Reshaping a nanobody against a Galdieria cytochrome-c oxidase-like protein

The target is cytochrome-c oxidase-like protein isoform 1 from Galdieria, possibly a single domain of it: MKVENDVVQEDKESSNPVVDNYLSAKKRERCYEARDRYFLCLDNVERRNGRQASYDGVDCIEEYRQYTNHCLSSWVRYFNQQRKIAQSKPRDFVPKQNK

The starting nanobody is: QVQLQESGGGLVQAGGSLRLSCAASGGTSDISYMAWFRQAPGKAREFAAGILVNSGITDYEDSVKGRFTISRDNAKNTMYLQMNSLKPEDTAVYYCAAIRNFGTRRFDSESSYDYWGKGTQVTVSS

Co-folded model of the target and the binder:
């Protein structure tokens, strides 16, 4: 229903609910980007070192800082838990939602 | 329906260079990671290089690091692999691949990738 944030209404365009939704979406995008950077870094630590990476910022400290700064703490807990679950399954496991 | 189309493969002498391209078309808005895999004769298909689309962060297999450079033109939805200082062991079919939503996926696992190209042959003669 809601169209792209780039669709600007004519004339009377101003700060309004469409703009507020755009800003909230941008905040979520930054969280997701920081999460993906962090998890990618953890993947490389695990591949390079042959061990499970830690989720406490010892591994990938710069990416961890960005991730925990841009994402709500409850989302950090949720995403970390989802990664832990994915790592405990067979290598070709894909969660049912998107396959 | 996302489609990936590779180009730029061919025959080249050792020490030479090639540039591979992978054009993505269709509903590409949720592609978050793109990669090149390669499969040498008689071997498993393996990760060679990848790029996180929005940030531009790159990953390389150790055997190609320093010789291969991955890049992406966001406006064209096209990924490139510049391959320099080619060696006979680089001979392989090179595949373009993409992940829709990176999240918990592993960039070096084939099962993480939702879309694959048909591959392009690279042959490096001595």
């Amino acid at each position: 229903m809601k169209v792209e944030n780039d669709v600007v209404q004519e004339d009377k365009e101003s700060s309004n609910p469409v703009v507020d939704n755009y800003l909230s979406a941008k905040k979520r995008e930054r969280c997701y980007e920081a999460r993906d950077r962090y998890f990618l870094c953890l993947d490389n630590v695990e591949r390079r070192n042959g061990r499970q990476a830690s989720y406490d910022g010892v591994d990938c400290i710069e990416e961890y800082r960005q991730y925990t700064n841009h994402c709500l703490s409850s989302w950090v807990r949720y995403f970390n838990q989802q990664r832990k679950i994915a790592q405990s399954k067979p290598r070709d496991f894909v969660p049912k939602q998107n396959k | 329906q996302v489609q990936l189309q590779e180009s730029g493969g061919g025959l080249v002498q050792a020490g030479g260079s090639l540039r591979l391209s992978c054009a993505a078309s269709g509903g590409t808005s949720d592609i978050s990671y793109m990669a090149w895999f390669r499969q040498a004769p008689g071997k498993a298909r393996e990760f060679a290089a990848g790029i996180l689309v929005n940030s531009g962060i790159t990953d390389y297999e150790d055997s190609v690091k320093g010789r291969f450079t991955i890049s992406r033109d966001n406006a064209k939805n096209t990924m490139y692999l510049q391959m320099n200082s080619l060696k006979p062991e680089d001979t392989a079919v090179y595949y373009c691949a993409a992940i829709r939503n990176f999240g918990t996926r592993r960039f070096d696992s084939e099962s993480s990738y939702d879309y694959w190209g048909k591959g392009t042959q690279v042959t490096v003669s001595s």

All structures and binding outcomes here are computed, not measured. Numbering runs sequentially along each chain, not by an antibody scheme.

The nanobody sits on a largely helical surface. Its Tyr33 in CDR1, Leu52 and Asp59 in CDR2, and Phe102 and Phe107 in CDR3 surround target Leu40. Also in CDR3, Arg106 forms salt bridges with target Asp43 and Glu46, and Asp108 with target Arg47. Each variant makes substitutions in the baseline, the best nanobody so far.

1. The predicted verdict on arginine 106 to leucine with serine 109 to histidine is greatly reduced binding. No reliable pose emerges. Ser109 only grazes the target, so the likelier cause is that leucine cannot replace arginine's salt bridges.

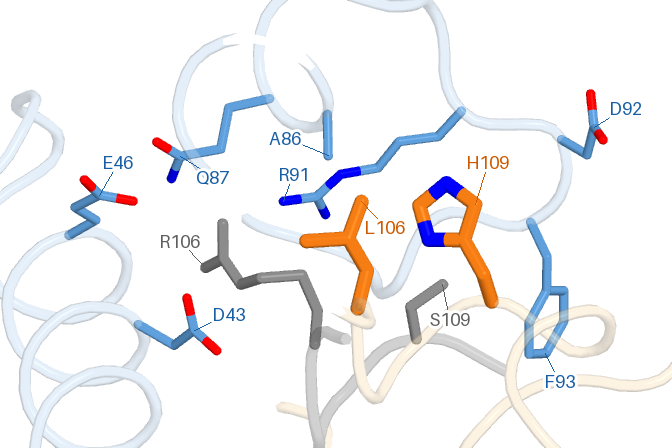
Arginine 106 to leucine and serine 109 to histidine near target Asp43, Glu46 and Arg91, with old side chains gray, new ones orange and target residues blue. Here and below, any dashes link polar atoms that lie close in one sampled model; the text counts only contacts that most of the models share.

2. By the model's reckoning, the variant with phenylalanine 102 to glutamine and threonine 104 to serine binds far more strongly than the baseline. Both positions give up packing, but the nanobody shifts, forming salt bridges from its Asp59 and Arg105 to target Arg47 and Asp36, respectively. This repositioning may explain the gain. Both substitutions carry forward.

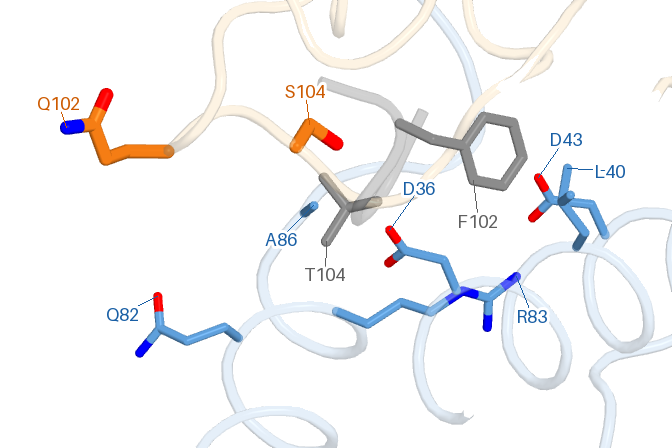
Phenylalanine 102 to glutamine and threonine 104 to serine near target Asp36, Leu40 and Arg83.

3. Between the baseline and the variant with glutamine 102 to aspartate and aspartate 108 to arginine, the better predicted binder is the variant. Position 108 trades repulsion from target Asp43 for repulsion from Arg47, losing a salt bridge. The benefit may lie elsewhere: binder Asn101 now engages target Tyr32 and Arg35, and binder Ser104 hydrogen-bonds to target Asp36. Both substitutions join the baseline.

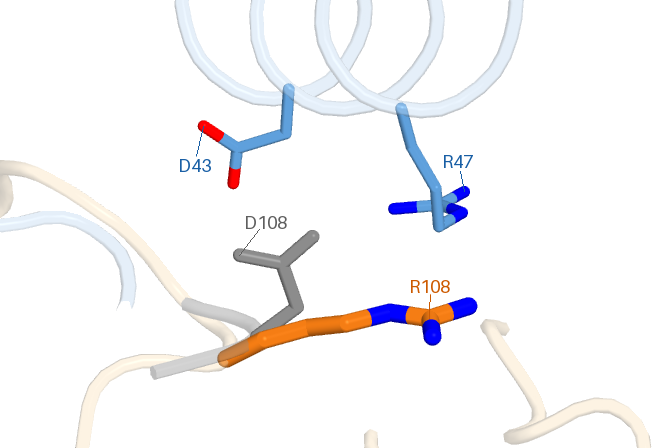
Aspartate 108 to arginine beside target Asp43 and Arg47.

4. The computed verdict on phenylalanine 107 to arginine with serine 109 to glutamate is much weaker binding. Arg107 gains a salt bridge to target Asp36 but loses the packing against Phe39, while binder Glu109 finds no lasting partner. Charge seems a poor replacement for an aromatic ring here.

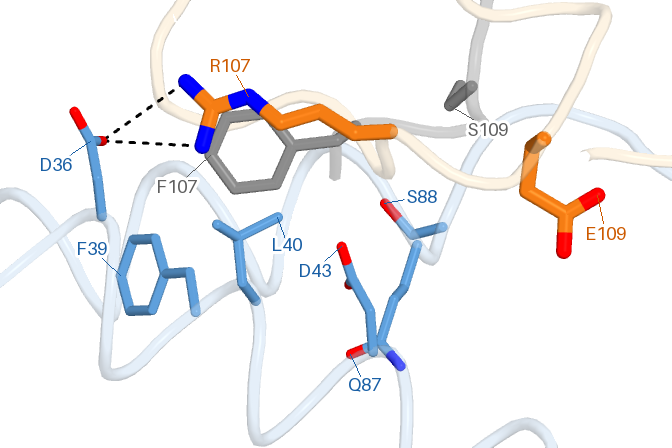
Phenylalanine 107 to arginine and serine 109 to glutamate near target Asp36, Phe39 and Gln87.

5. The model rates arginine 106 to asparagine with arginine 108 to tryptophan far below the baseline. Arg106 pairs with target Glu46 and hydrogen-bonds to the target backbone at Arg83 and Ala86; the short, neutral asparagine does neither. Tryptophan still lies against target Arg47, making position 106 the likelier cause.

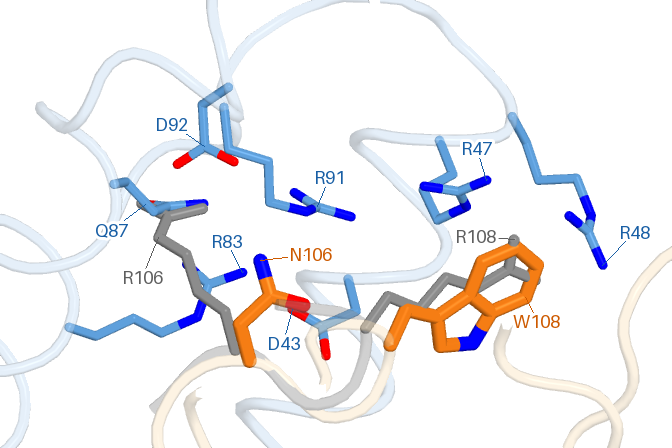
Arginine 106 to asparagine and arginine 108 to tryptophan near target Arg47 and Arg83.

6. Given serine 104 to glycine and arginine 108 to aspartate, the better predicted binder is the baseline, by far. Glycine lacks the hydroxyl that suits target Asp36. Asp108 regains its salt bridge to target Arg47, along with repulsion from Asp43, and binder Arg105 loses its packing on target Gln82, Arg83 and Ala86.

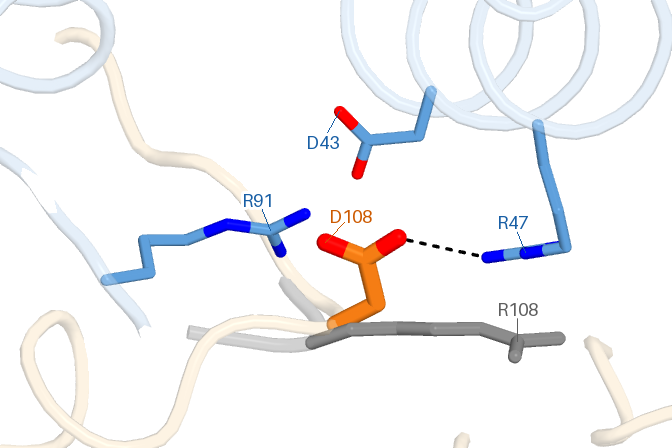
Arginine 108 to aspartate beside target Asp43 and Arg47.

7. The modelled verdict on phenylalanine 107 to tyrosine with arginine 108 to serine is reduced binding. The ring stays on target Leu40 but leaves Asp36 and Phe39. Serine's new hydrogen bond to target Arg47 apparently does not compensate.

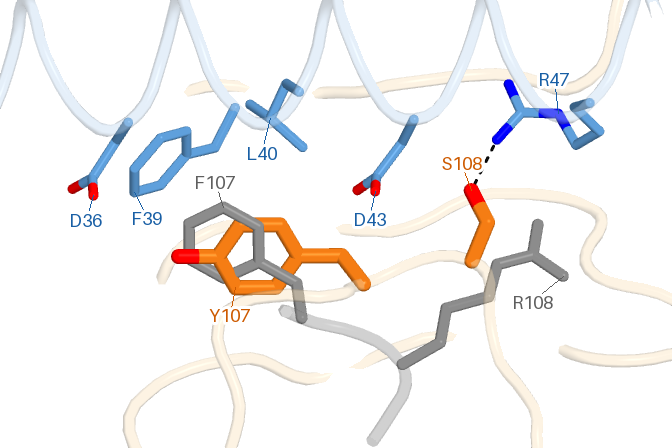
Phenylalanine 107 to tyrosine and arginine 108 to serine near target Phe39, Leu40 and Arg47.

8. By the model's reckoning, serine 55 to asparagine with aspartate 59 to lysine gives a far weaker binder, with no dependable pose. Both original CDR2 residues touch the target only lightly. Lysine may be repelled by nearby target Arg47, though no contact confirms this.

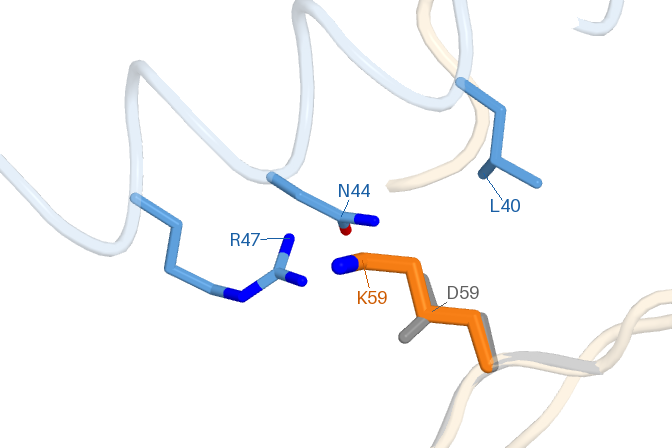
Aspartate 59 to lysine, overlaid on the baseline pose, near target Leu40, Asn44 and Arg47.

9. Between the baseline and the variant with tyrosine 33 to threonine and phenylalanine 107 to tyrosine, prediction strongly favors the baseline. Tyr107 keeps the ring's contacts and adds a hydrogen bond to target Asp36. The cost may instead come from removing binder Tyr33 from the edge of target Leu40, or from the shifted pose.

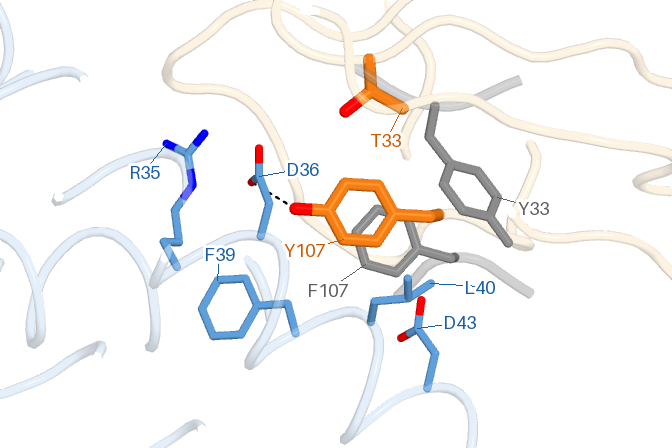
Tyrosine 33 to threonine and phenylalanine 107 to tyrosine near target Asp36, Phe39 and Leu40.

10. The predicted verdict on asparagine 101 to leucine with serine 104 to leucine is reduced binding. Packing on target Tyr32 and hydrogen bonds to Arg35 and Asp36 disappear. Neither leucine finds a snug site, suggesting that this stretch of CDR3 suits polar side chains.

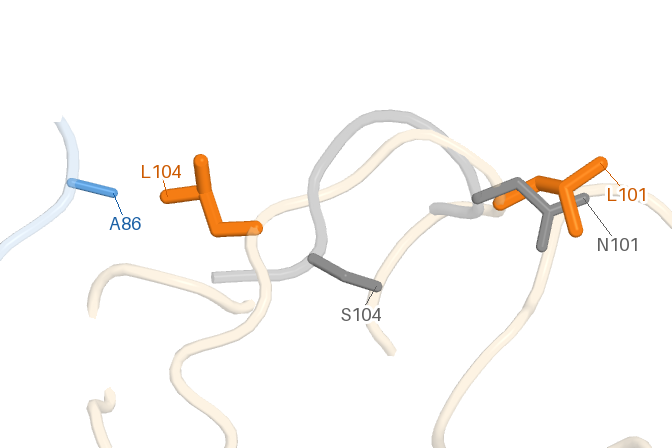
Asparagine 101 and serine 104 to leucine, with target Ala86 and the baseline overlaid on the new pose.

11. The model rates serine 32 to threonine with asparagine 54 to glycine about level with the baseline, which stays. Threonine brushes target Asp36 as serine does, and glycine gives up only a glancing contact with target Glu33. Binder Ser104 loses its hydrogen bond, so that bond appears dispensable.

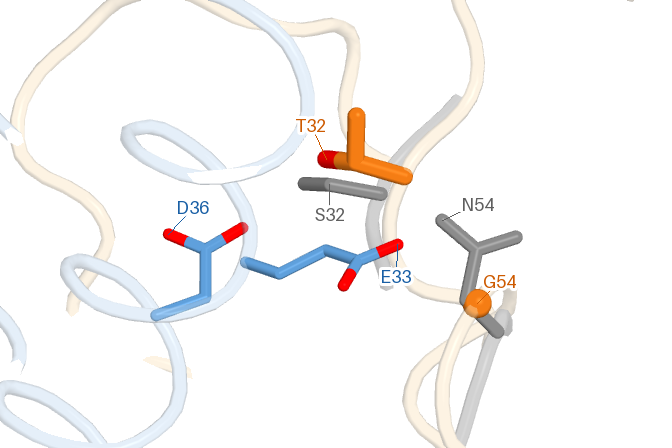
Serine 32 to threonine and asparagine 54 to glycine near target Glu33 and Asp36.

12. Given phenylalanine 107 to asparagine and glutamate 110 to phenylalanine, the baseline is expected to bind far better. The variant has no convincing pose. Glu110 only skims target Lys96, so losing the ring against target Phe39 and Leu40 probably matters more.

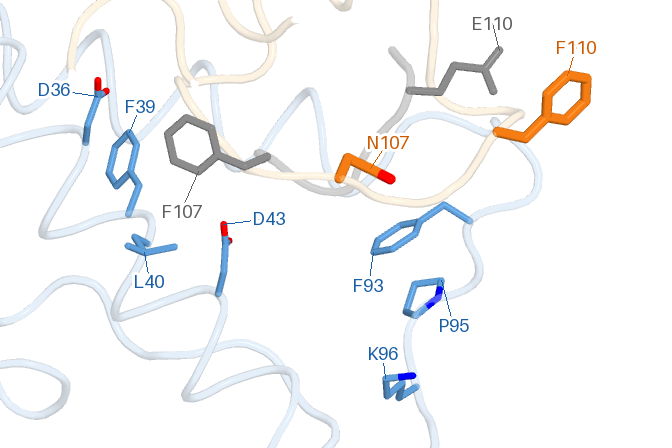
Phenylalanine 107 to asparagine and glutamate 110 to phenylalanine near target Phe39, Leu40 and Lys96.

13. The computed verdict on leucine 52 to phenylalanine with arginine 106 to lysine is sharply reduced binding. Lysine keeps the salt bridge to target Glu46 but drops the hydrogen bonds to the target backbone, suggesting that arginine's branched head offers more than charge. Binder Phe52 also loses contact with target Leu40, which may contribute.

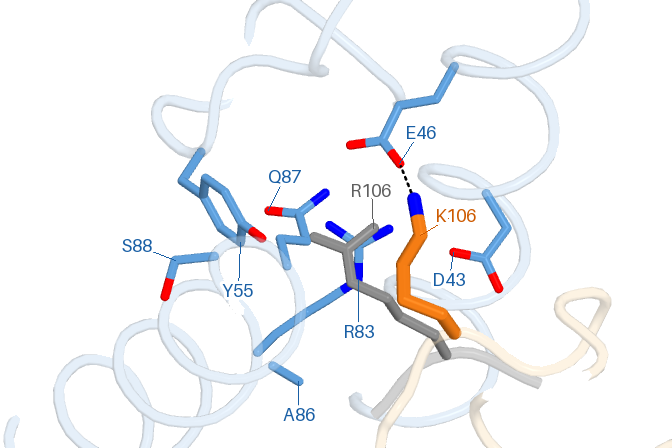
Arginine 106 to lysine among target Glu46, Arg83, Ala86 and Gln87.

14. By the model's reckoning, serine 32 to threonine with serine 109 to glycine gives a weaker binder. Thr32, tolerated in variant 11, again brushes target Asp36. Glycine loses only a faint contact with target Gln87, which explains little; it may loosen CDR3.

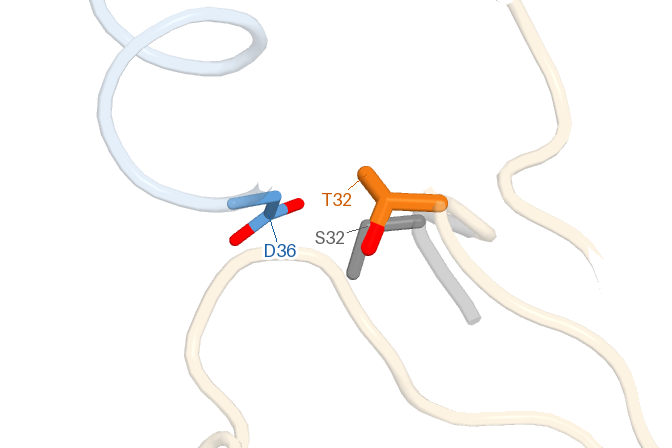
Serine 32 to threonine beside target Asp36.

15. Between the baseline and the variant with leucine 52 to phenylalanine and isoleucine 57 to aspartate, the better predicted binder is the baseline. Phe52 keeps leucine's partners, and Asp57 replaces packing on target Arg37 with a salt bridge. However, binder Asn101 loses its contacts with target Tyr32 and Arg35, perhaps outweighing the new charge pair.

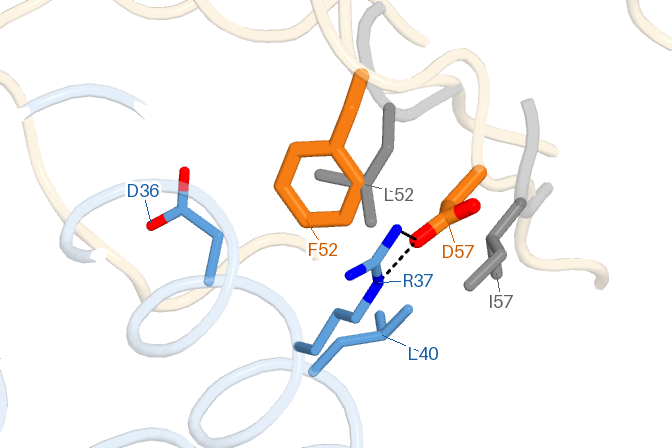
Leucine 52 to phenylalanine and isoleucine 57 to aspartate near target Asp36, Arg37 and Leu40.

16. The modelled verdict on serine 55 to glycine with aspartate 102 to serine is much weaker binding. Position 55 still grazes target Arg37, while position 102 loses light contact with target Tyr32 and Arg35. Such small changes hardly explain the drop, though a negative charge near Arg35 may help.

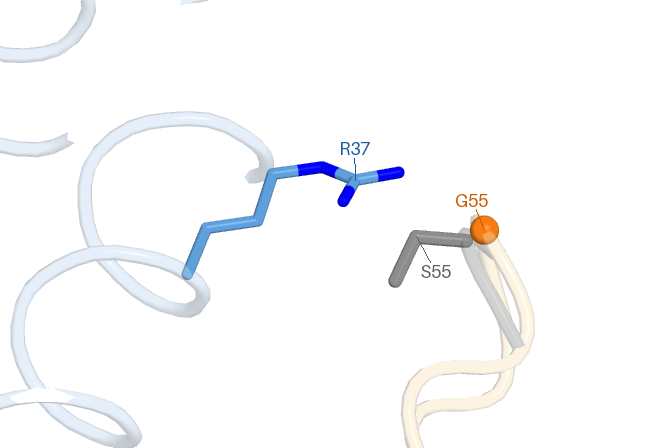
Serine 55 to glycine beside target Arg37, with the baseline overlaid on the new pose.

17. The model rates tyrosine 33 to histidine with arginine 108 to glutamine far below the baseline. Histidine loses the light touch on target Leu40, and glutamine exchanges packing on target Arg47 for a hydrogen bond to Asn44. Binder Asn101 also loses its contacts. Either substitution could be responsible.

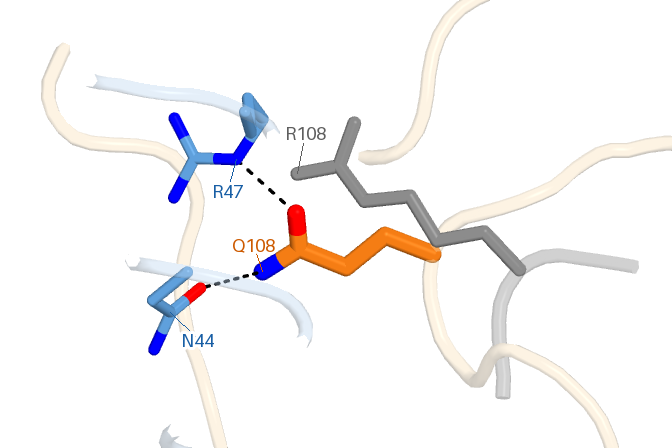
Arginine 108 to glutamine near target Asn44 and Arg47.

The best design is variant 3, which carries Asp102, Ser104 and Arg108 and is predicted to bind far better than the starting nanobody, through a confidently modelled interface: QVQLQESGGGLVQAGGSLRLSCAASGGTSDISYMAWFRQAPGKAREFAAGILVNSGITDYEDSVKGRFTISRDNAKNTMYLQMNSLKPEDTAVYYCAAIRNDGSRRFRSESSYDYWGKGTQVTVSS

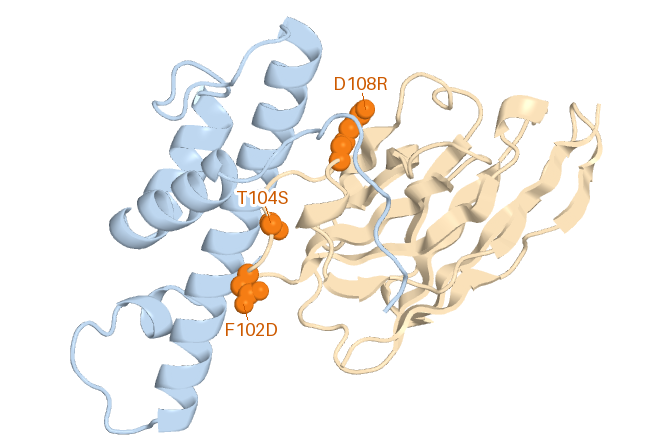
The final complex, with the target pale blue, the nanobody pale orange and side chains that differ from the start as orange spheres.

The predictions favor a binder led by CDR3. Phe107 supplies an aromatic ring against target Asp36, Phe39 and Leu40. Arg106 supplies a long, positive side chain that reaches both target Glu46 and the backbone at Arg83 and Ala86. Beside them, binder Arg105 rests on target Gln82, Arg83 and Ala86, and binder Arg108 on target Arg47 despite their like charges. Small polar or acidic residues are favored at binder positions 101, 102 and 104, while CDR2's aliphatic Leu52 and Ile57 cover target Asp36, Arg37 and Leu40.

Because substitutions come in pairs, these individual preferences remain inferences. The predictions discourage replacing binder Arg106, Phe107, Arg108 or Tyr33, placing lysine at 59, or putting leucines at 101 and 104. They also caution against trading existing packing for a new salt bridge at the same position.